# Reshaping a nanobody against a tetratricopeptide repeat protein

Our target was a tetratricopeptide repeat protein from Actinomycetes: MVGLGLLLDEKDLPEEAKHWIRKAAKKSDSEAMLILAILLRNTGHLEEAEHWLRKAVEQGNTNASVALGLLLQDTERTEEAEHWLRKAADAGNTIAMNNLGALLRETGRAEEAGHWFRLALKAQDSD

The starting nanobody, numbered sequentially rather than by an antibody scheme: EVQLVESGGGVVQPGGSLRLSCVASRIISELDVFAWYRQTPGNQRDWLATIVPFDKTFYADSVKGRFTVSRDNAKNTVYLQMNSLRPEDTALYYCRDNRRDYWGQGTLVTVSS

Predicted structure:
Amino acid sequence: MVGLGLLLDEKDLPEEAKHWIRKAAKKSDSEAMLILAILLRNTGHLEEAEHWLRKAVEQGNTNASVALGLLLQDTERTEEAEHWLRKAADAGNTIAMNNLGALLRETGRAEEAGHWFRLALKAQDSD
Amino acid sequence: EVQLVESGGGVVQPGGSLRLSCVASRIISELDVFAWYRQTPGNQRDWLATIVPFDKTFYADSVKGRFTVSRDNAKNTVYLQMNSLRPEDTALYYCRDNRRDYWGQGTLVTVSS
Repeated sequence: MVGLGLLLDEKDLPEEAKHWIRKAAKKSDSEAMLILAILLRNTGHLEEAEHWLRKAVEQGNTNASVALGLLLQDTERTEEAEHWLRKAADAGNTIAMNNLGALLRETGRAEEAGHWFRLALKAQDSD
Repeated sequence: EVQLVESGGGVVQPGGSLRLSCVASRIISELDVFAWYRQTPGNQRDWLATIVPFDKTFYADSVKGRFTVSRDNAKNTVYLQMNSLRPEDTALYYCRDNRRDYWGQGTLVTVSS
């Protein structure tokens, strides 16, 4: 399992979390891949995190598309980041809409950013 | 500029409750990881609680069952509800944004005996 050993060696991670991570990794479902990737990112293991995010995206996890976009944004790959955020936002993911809006605002496209922020708010109210 | 601002600290009697708040200057979501720590003078920061995606939560044994971490994404705020407080819980409390590795300034909690 790519990156699992690195994560389990993290000494600020409580044993309950490590147990959950091991259990999730055995299931190999896309939510488990997403959480593993986010924990790997938070401990500085960016290549390993991207690996798991792309696998979760392959399984159709739109939250993984958001997380991949955010990792790409934080590593200066902004055009790739926008692609993944937009794909998830077009699929109706509210987290993606908010994060796409933020990226668009940062890159000077304030009117389009406002559009996505309004869509995200509307989607929350429909829930 | 990303900032975290803790608040809600104060003086409370043993057995009492406080709710700490950590307001982020950025949009937060269920995909973010936040953690709470505390520190007493001359010691390292002790990990207390972490919230991860899908509101999965993890706690240090010393606070499990007494403290609850949660978040309100509409307010860009992460909370630590502290119940059954003890004098040993007296400390400076910090939140941490694990995605950006940022820390707040801390909020002081004093549990007087």

Every structure and change in binding I describe was predicted by computer, and none was measured at the bench.

## CDR2 and its neighbouring loops

Trial 1 made four swaps in the binder: V33A, V52L, K56F and R99K. V33, in CDR1, grazed target I38 and N42. In CDR2, V52 just reached target L39, and K56 lay against target W20. R99, in CDR3, formed a salt bridge with target D74 but pressed against the similarly charged target R41.

Set against the target, this variant showed a predicted gain in affinity and became the reference, the design on which the following swaps were made. The pose shifted. L52 settled against target L39, F56 covered target E31, L34 and I35, and A33 brushed only target N42. K99 lost the salt bridge and stayed near target R41. Fuller hydrophobic contact probably helped, though I cannot credit any single swap.

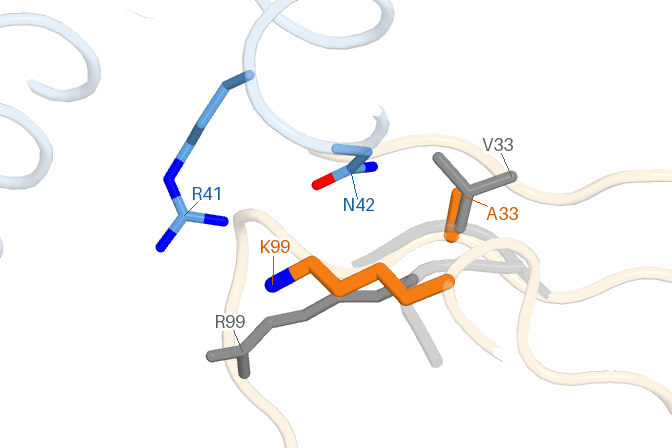
R99K and V33A near target R41 and N42, with the old binder laid onto the new pose, old side chains in gray, new ones in orange and target residues in blue. Here and below, any dashes link polar atoms that lie close in one sampled model; a bond that most other predictions lack is treated as absent in the text.

Trial 2 combined L52D, F56V, R96H and K99I. L52 and F56 held the contacts we just met, R96 had no steady partner, and K99 sat near target R41. The computed guess was that these swaps weakened binding greatly. No reliable pose emerged, so there were no new contacts to read. Putting a charge against target L39 and removing the ring from target L34 and I35 were both plausible costs.

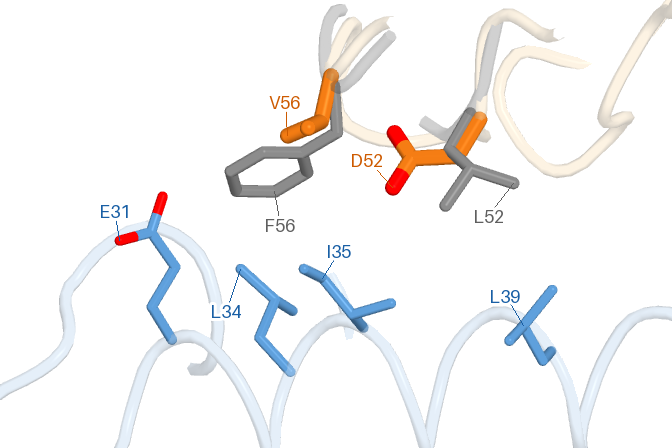
F56V and L52D, laid onto the reference pose, beside target E31, L34, I35 and L39.

Trial 3 paired L52I with F58Y. L52 rested on target L39, and F58 on target E16, A17 and W20. With both applied, binding was predicted to go down sharply. The binder could not be placed with confidence. These look like gentle changes, a moved branch and an added hydroxyl, so I suspect that at least one site was particular about fit.

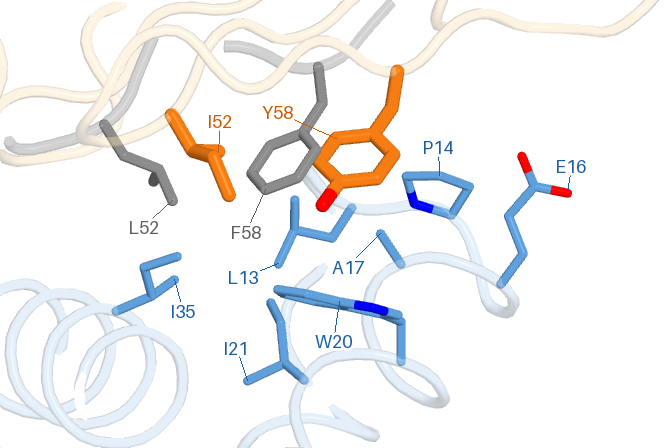
F58Y and L52I, with target residues including E16, A17, W20 and I35.

Trial 4 brought L31F, P53D, F58Y and K99M. L31 touched target R41, A67 and L70, while P53 touched target I38. F58 lay on the target's W20 patch, and K99 near its R41. As a result of these swaps, modelled affinity decreased steeply. The pose became uncertain. A bulky ring at 31 or an acid beside target I38 could have contributed, as could either other swap.

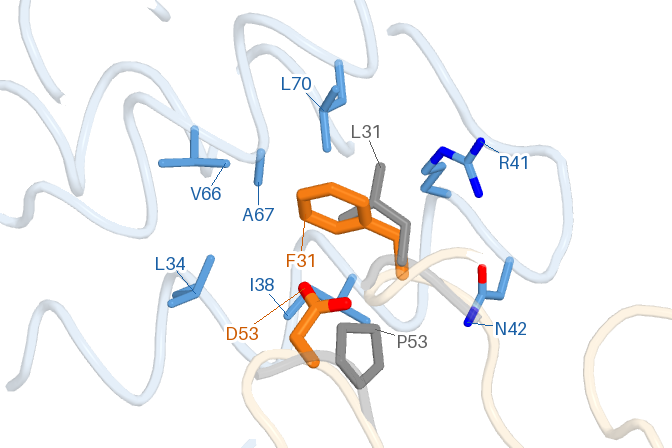
L31F and P53D, laid onto the reference pose, near target I38, R41, A67 and L70.

## The patches around target L34 and W20

Trial 5 tried F54Y with F58Y. F54 nestled among target L34, I38, N63, V66, A67 and I95, and F58 lay against target E16, A17 and W20. For this variant, the prediction was a large loss in affinity, with no dependable pose. A hydroxyl is costly to bury without a hydrogen-bond partner, which might have mattered at either site. Notice that F58Y always came with other swaps, so its own effect remained unknown.

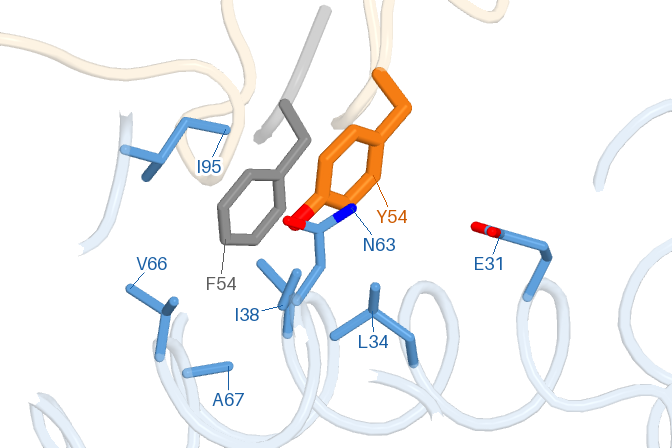
F54Y among target L34, I38, N63, V66, A67 and I95.

Trial 6 changed the same two rings, on the same two patches, through F54M and F58V. My reading of the prediction was that the pair weakened binding greatly. The complex had no clear arrangement. Both replacements were hydrophobic, which suggested that greasiness alone was insufficient and that at least one site needed a ring's size or flat shape.

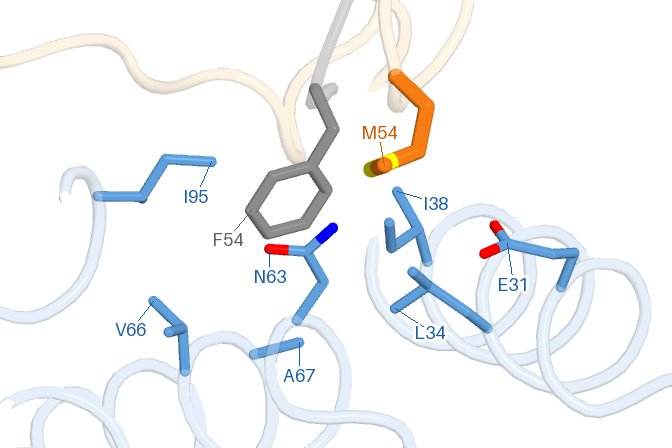
F54M surrounded by target L34, I38, N63, V66, A67 and I95.

## Contacts from CDR1 to CDR3

Trial 7 made one swap, E30L, where the binder's glutamate leaned on target I95. With leucine there, binding was expected to go down. No trustworthy pose came back. You might have thought leucine a natural partner for isoleucine, and the contacts did not explain why it fared worse.

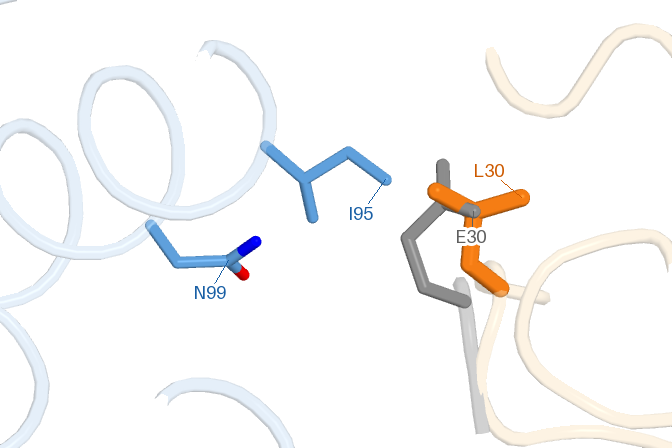
E30L, laid onto the reference pose, beside target I95 and N99.

Trial 8 took L52T alone, changing the leucine that met target L39. As a result, predicted affinity decreased, and the binder's position was left in doubt. Threonine is shorter and more polar, so it probably covered that hydrophobic spot less well.

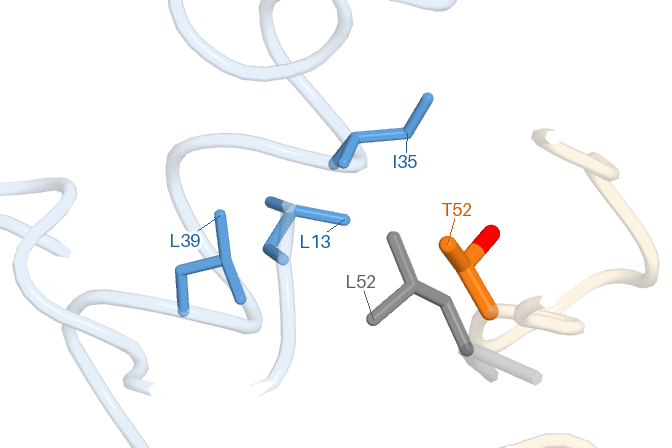
L52T near target L13, I35 and L39.

Trial 9 isolated F58V, at the ring lying on target E16, A17 and W20. This variant showed a computed loss in affinity, without a reliable pose. Here we could assign the cost to position 58. Valine likely lacked the reach and broad face that phenylalanine offered the target's tryptophan.

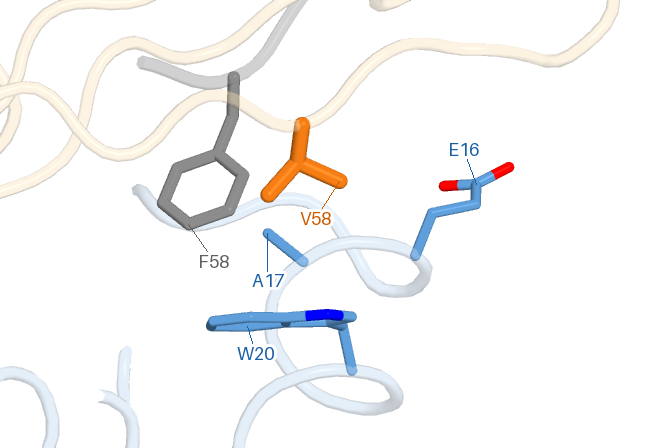
F58V opposite target E16, A17 and W20.

Trial 10 was K99T, replacing a positive charge that sat close to target R41. The computed guess was that it weakened binding, and the pose was unresolved. Removing a repulsion should help on simple electrostatic grounds, so the contacts offered no explanation.

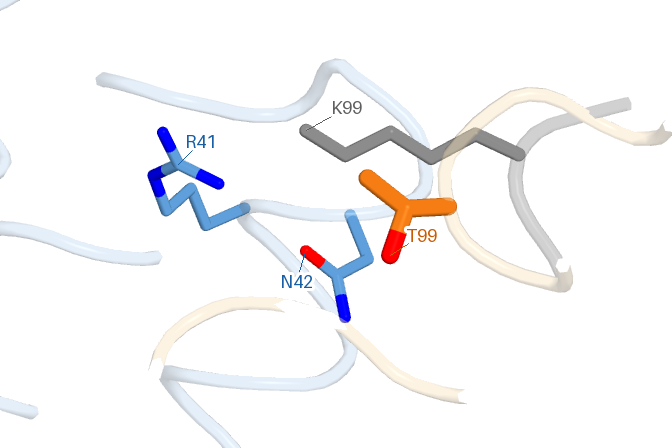
K99T, laid onto the reference pose, near target R41 and N42.

## In and around the CDR2 tip

Trial 11 combined E30D, L52I, F54P and F56S. E30 touched target I95, L52 touched target L39, and the two phenylalanines together spanned a surface including target L34, I35, I38 and V66. With all four applied, binding was predicted to fall a long way. No convincing complex formed in the prediction. Losing both rings seemed the likeliest cause, although proline could also have distorted the loop.

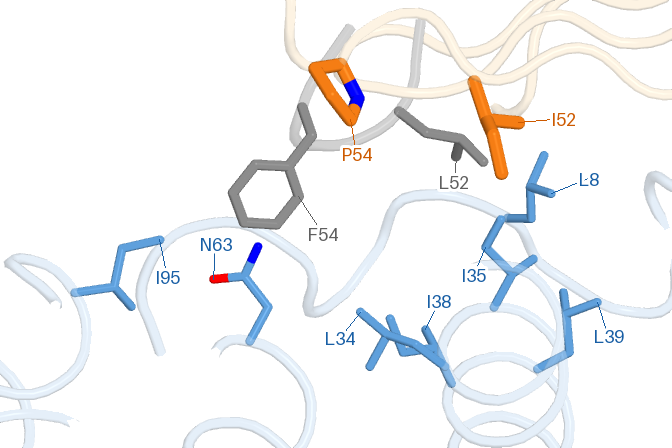
F54P and L52I with target residues including L34, I35, I38, L39 and I95.

Trial 12 was D55G. This aspartate sat between binder F54 and F56 and made no lasting contact with the target. As a result of the swap, predicted affinity increased greatly, and the variant became the reference.

The glycine had no steady partner either. The new contacts appeared over in CDR1, where binder D32 formed a salt bridge with target R41 and binder A33 gained a backbone hydrogen bond to target N42. Glycine permits backbone angles that other residues find difficult, so it may have relaxed the loop and let the binder seat better. Removing the charge may also have helped.

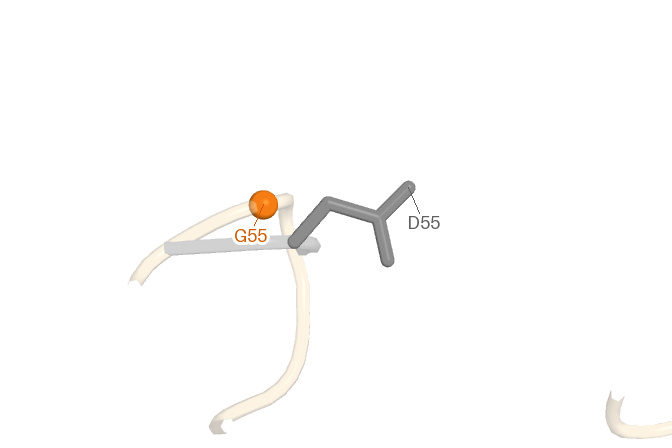
D55G, with no target residue close enough to be drawn.

Trial 13 tried L31F, D32R, L52P and D101E. By now L31 made backbone hydrogen bonds to target R41 and N42 and lay against target R41, A67, L70 and L71. L52 touched target I38 and L39. D32 and D101 formed salt bridges with target R41 and K11, respectively. This variant gave a large predicted loss in affinity and could not be positioned reliably. Reversing the charge opposite target R41 was an obvious suspect, but the other swaps could have shared the blame.

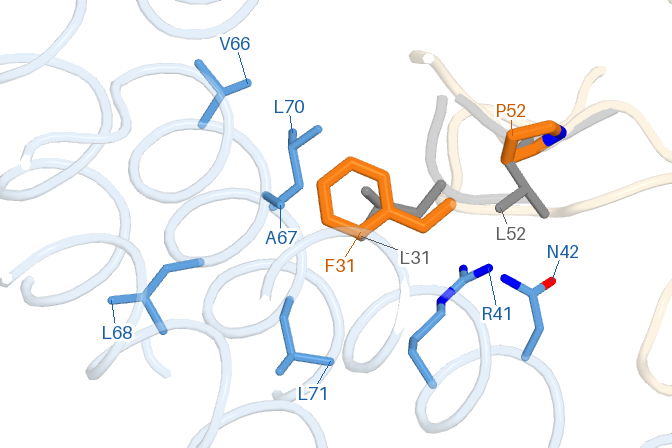
L31F and L52P, laid onto the reference pose, with target R41, N42, A67, L70 and L71.

Trial 14 paired P53A with T57S. P53 rested on target I38, while T57 had no consistent contact. I read the prediction as stronger binding, and both swaps were carried into the reference.

A53 only grazed target I38, and S57 just reached target E16. Binder Y37 and R96 lost their contacts with target D12, and binder K99 came away from target N42. The contacts therefore did not explain the gain; perhaps the loop adopted its bound shape more easily.

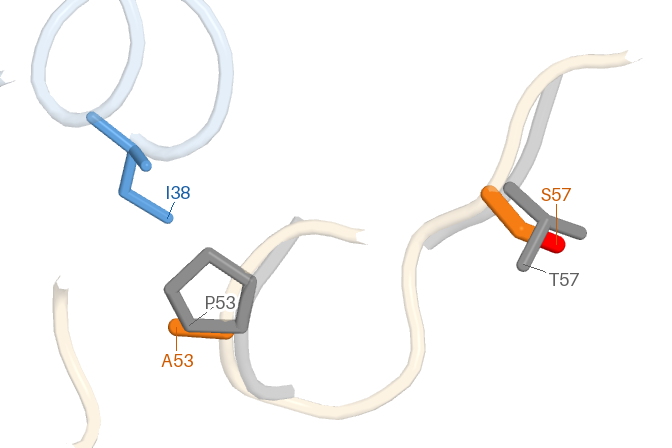
P53A and T57S, with target I38.

## The target's surface from E31 to I38

Trial 15 restored two starting residues through F56K and K99R. F56 covered target E31, L34 and I35, and K99 lay near target R41. With these applied, binding was expected to drop steeply.

K56 kept only target I35, while R99 touched target N42 and still faced the like charge of target R41. Binder A33 lost its hold on target N42, and binder L52 traded target I38 for I35. I inferred that the ring's coverage mattered, though its effect could not be separated from that of position 99.

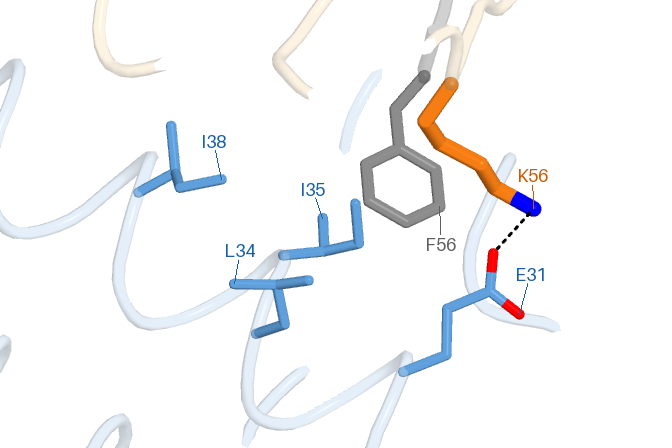
F56K beside target E31, L34, I35 and I38.

Trial 16 was F54N, at the ring lodged among target L34, I38, N63, V66, A67 and I95. As a result of this one swap, modelled affinity decreased sharply, and no credible pose remained. A small polar amide probably could not fill that largely hydrophobic hollow.

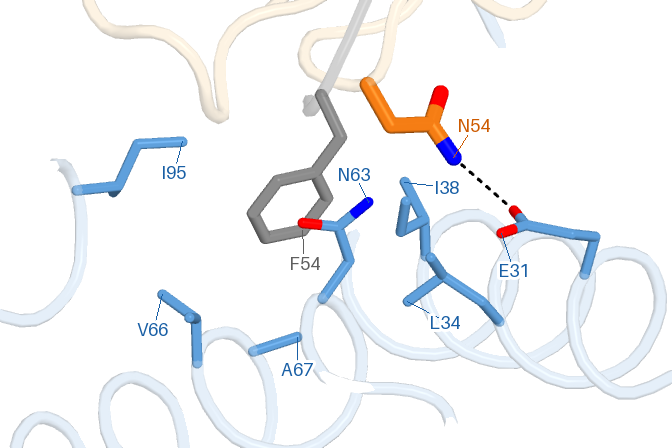
F54N among target L34, I38, N63, V66, A67 and I95.

## The whole interface

The best design came from trial 14 and carried V33A, V52L, P53A, D55G, K56F, T57S and R99K. It was predicted to bind far better than the start, with a confidently modelled interface.

Its sequence: EVQLVESGGGVVQPGGSLRLSCVASRIISELDAFAWYRQTPGNQRDWLATILAFGFSFYADSVKGRFTVSRDNAKNTVYLQMNSLRPEDTALYYCRDNKRDYWGQGTLVTVSS

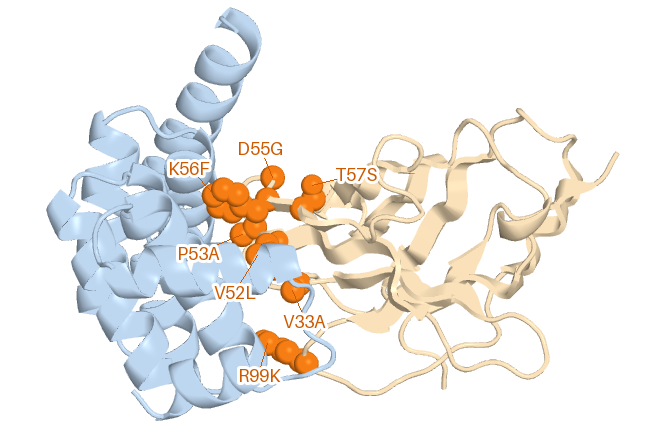
The final complex, with the target in pale blue, the binder in pale orange and side chains that differ from the start as orange spheres.

So what did this target want? The predictions favored a hydrophobic CDR2, with F54 in the hollow around target L34, I38 and V66, F56 over target L34 and I35, F58 against target W20, and L52 on target I38 and L39. Single swaps supported the choices at 52, 54 and 58, while the case for 56 rested on combined swaps. Between these anchors, the predictions favored small residues, above all glycine at 55, and alanine at 53 together with serine at 57.

In CDR1, the favored design set leucine 31 against target L70 and L71, an acid at 32 opposite target R41, and the backbone of alanine 33 against target N42. Binder W47 and N98, never varied, added contacts with target P14 and N42, respectively. Glutamate was preferred to leucine at 30, and lysine to threonine at 99, for reasons that stayed unclear. Above all, the predictions argued against making the CDR2 anchors smaller or more polar.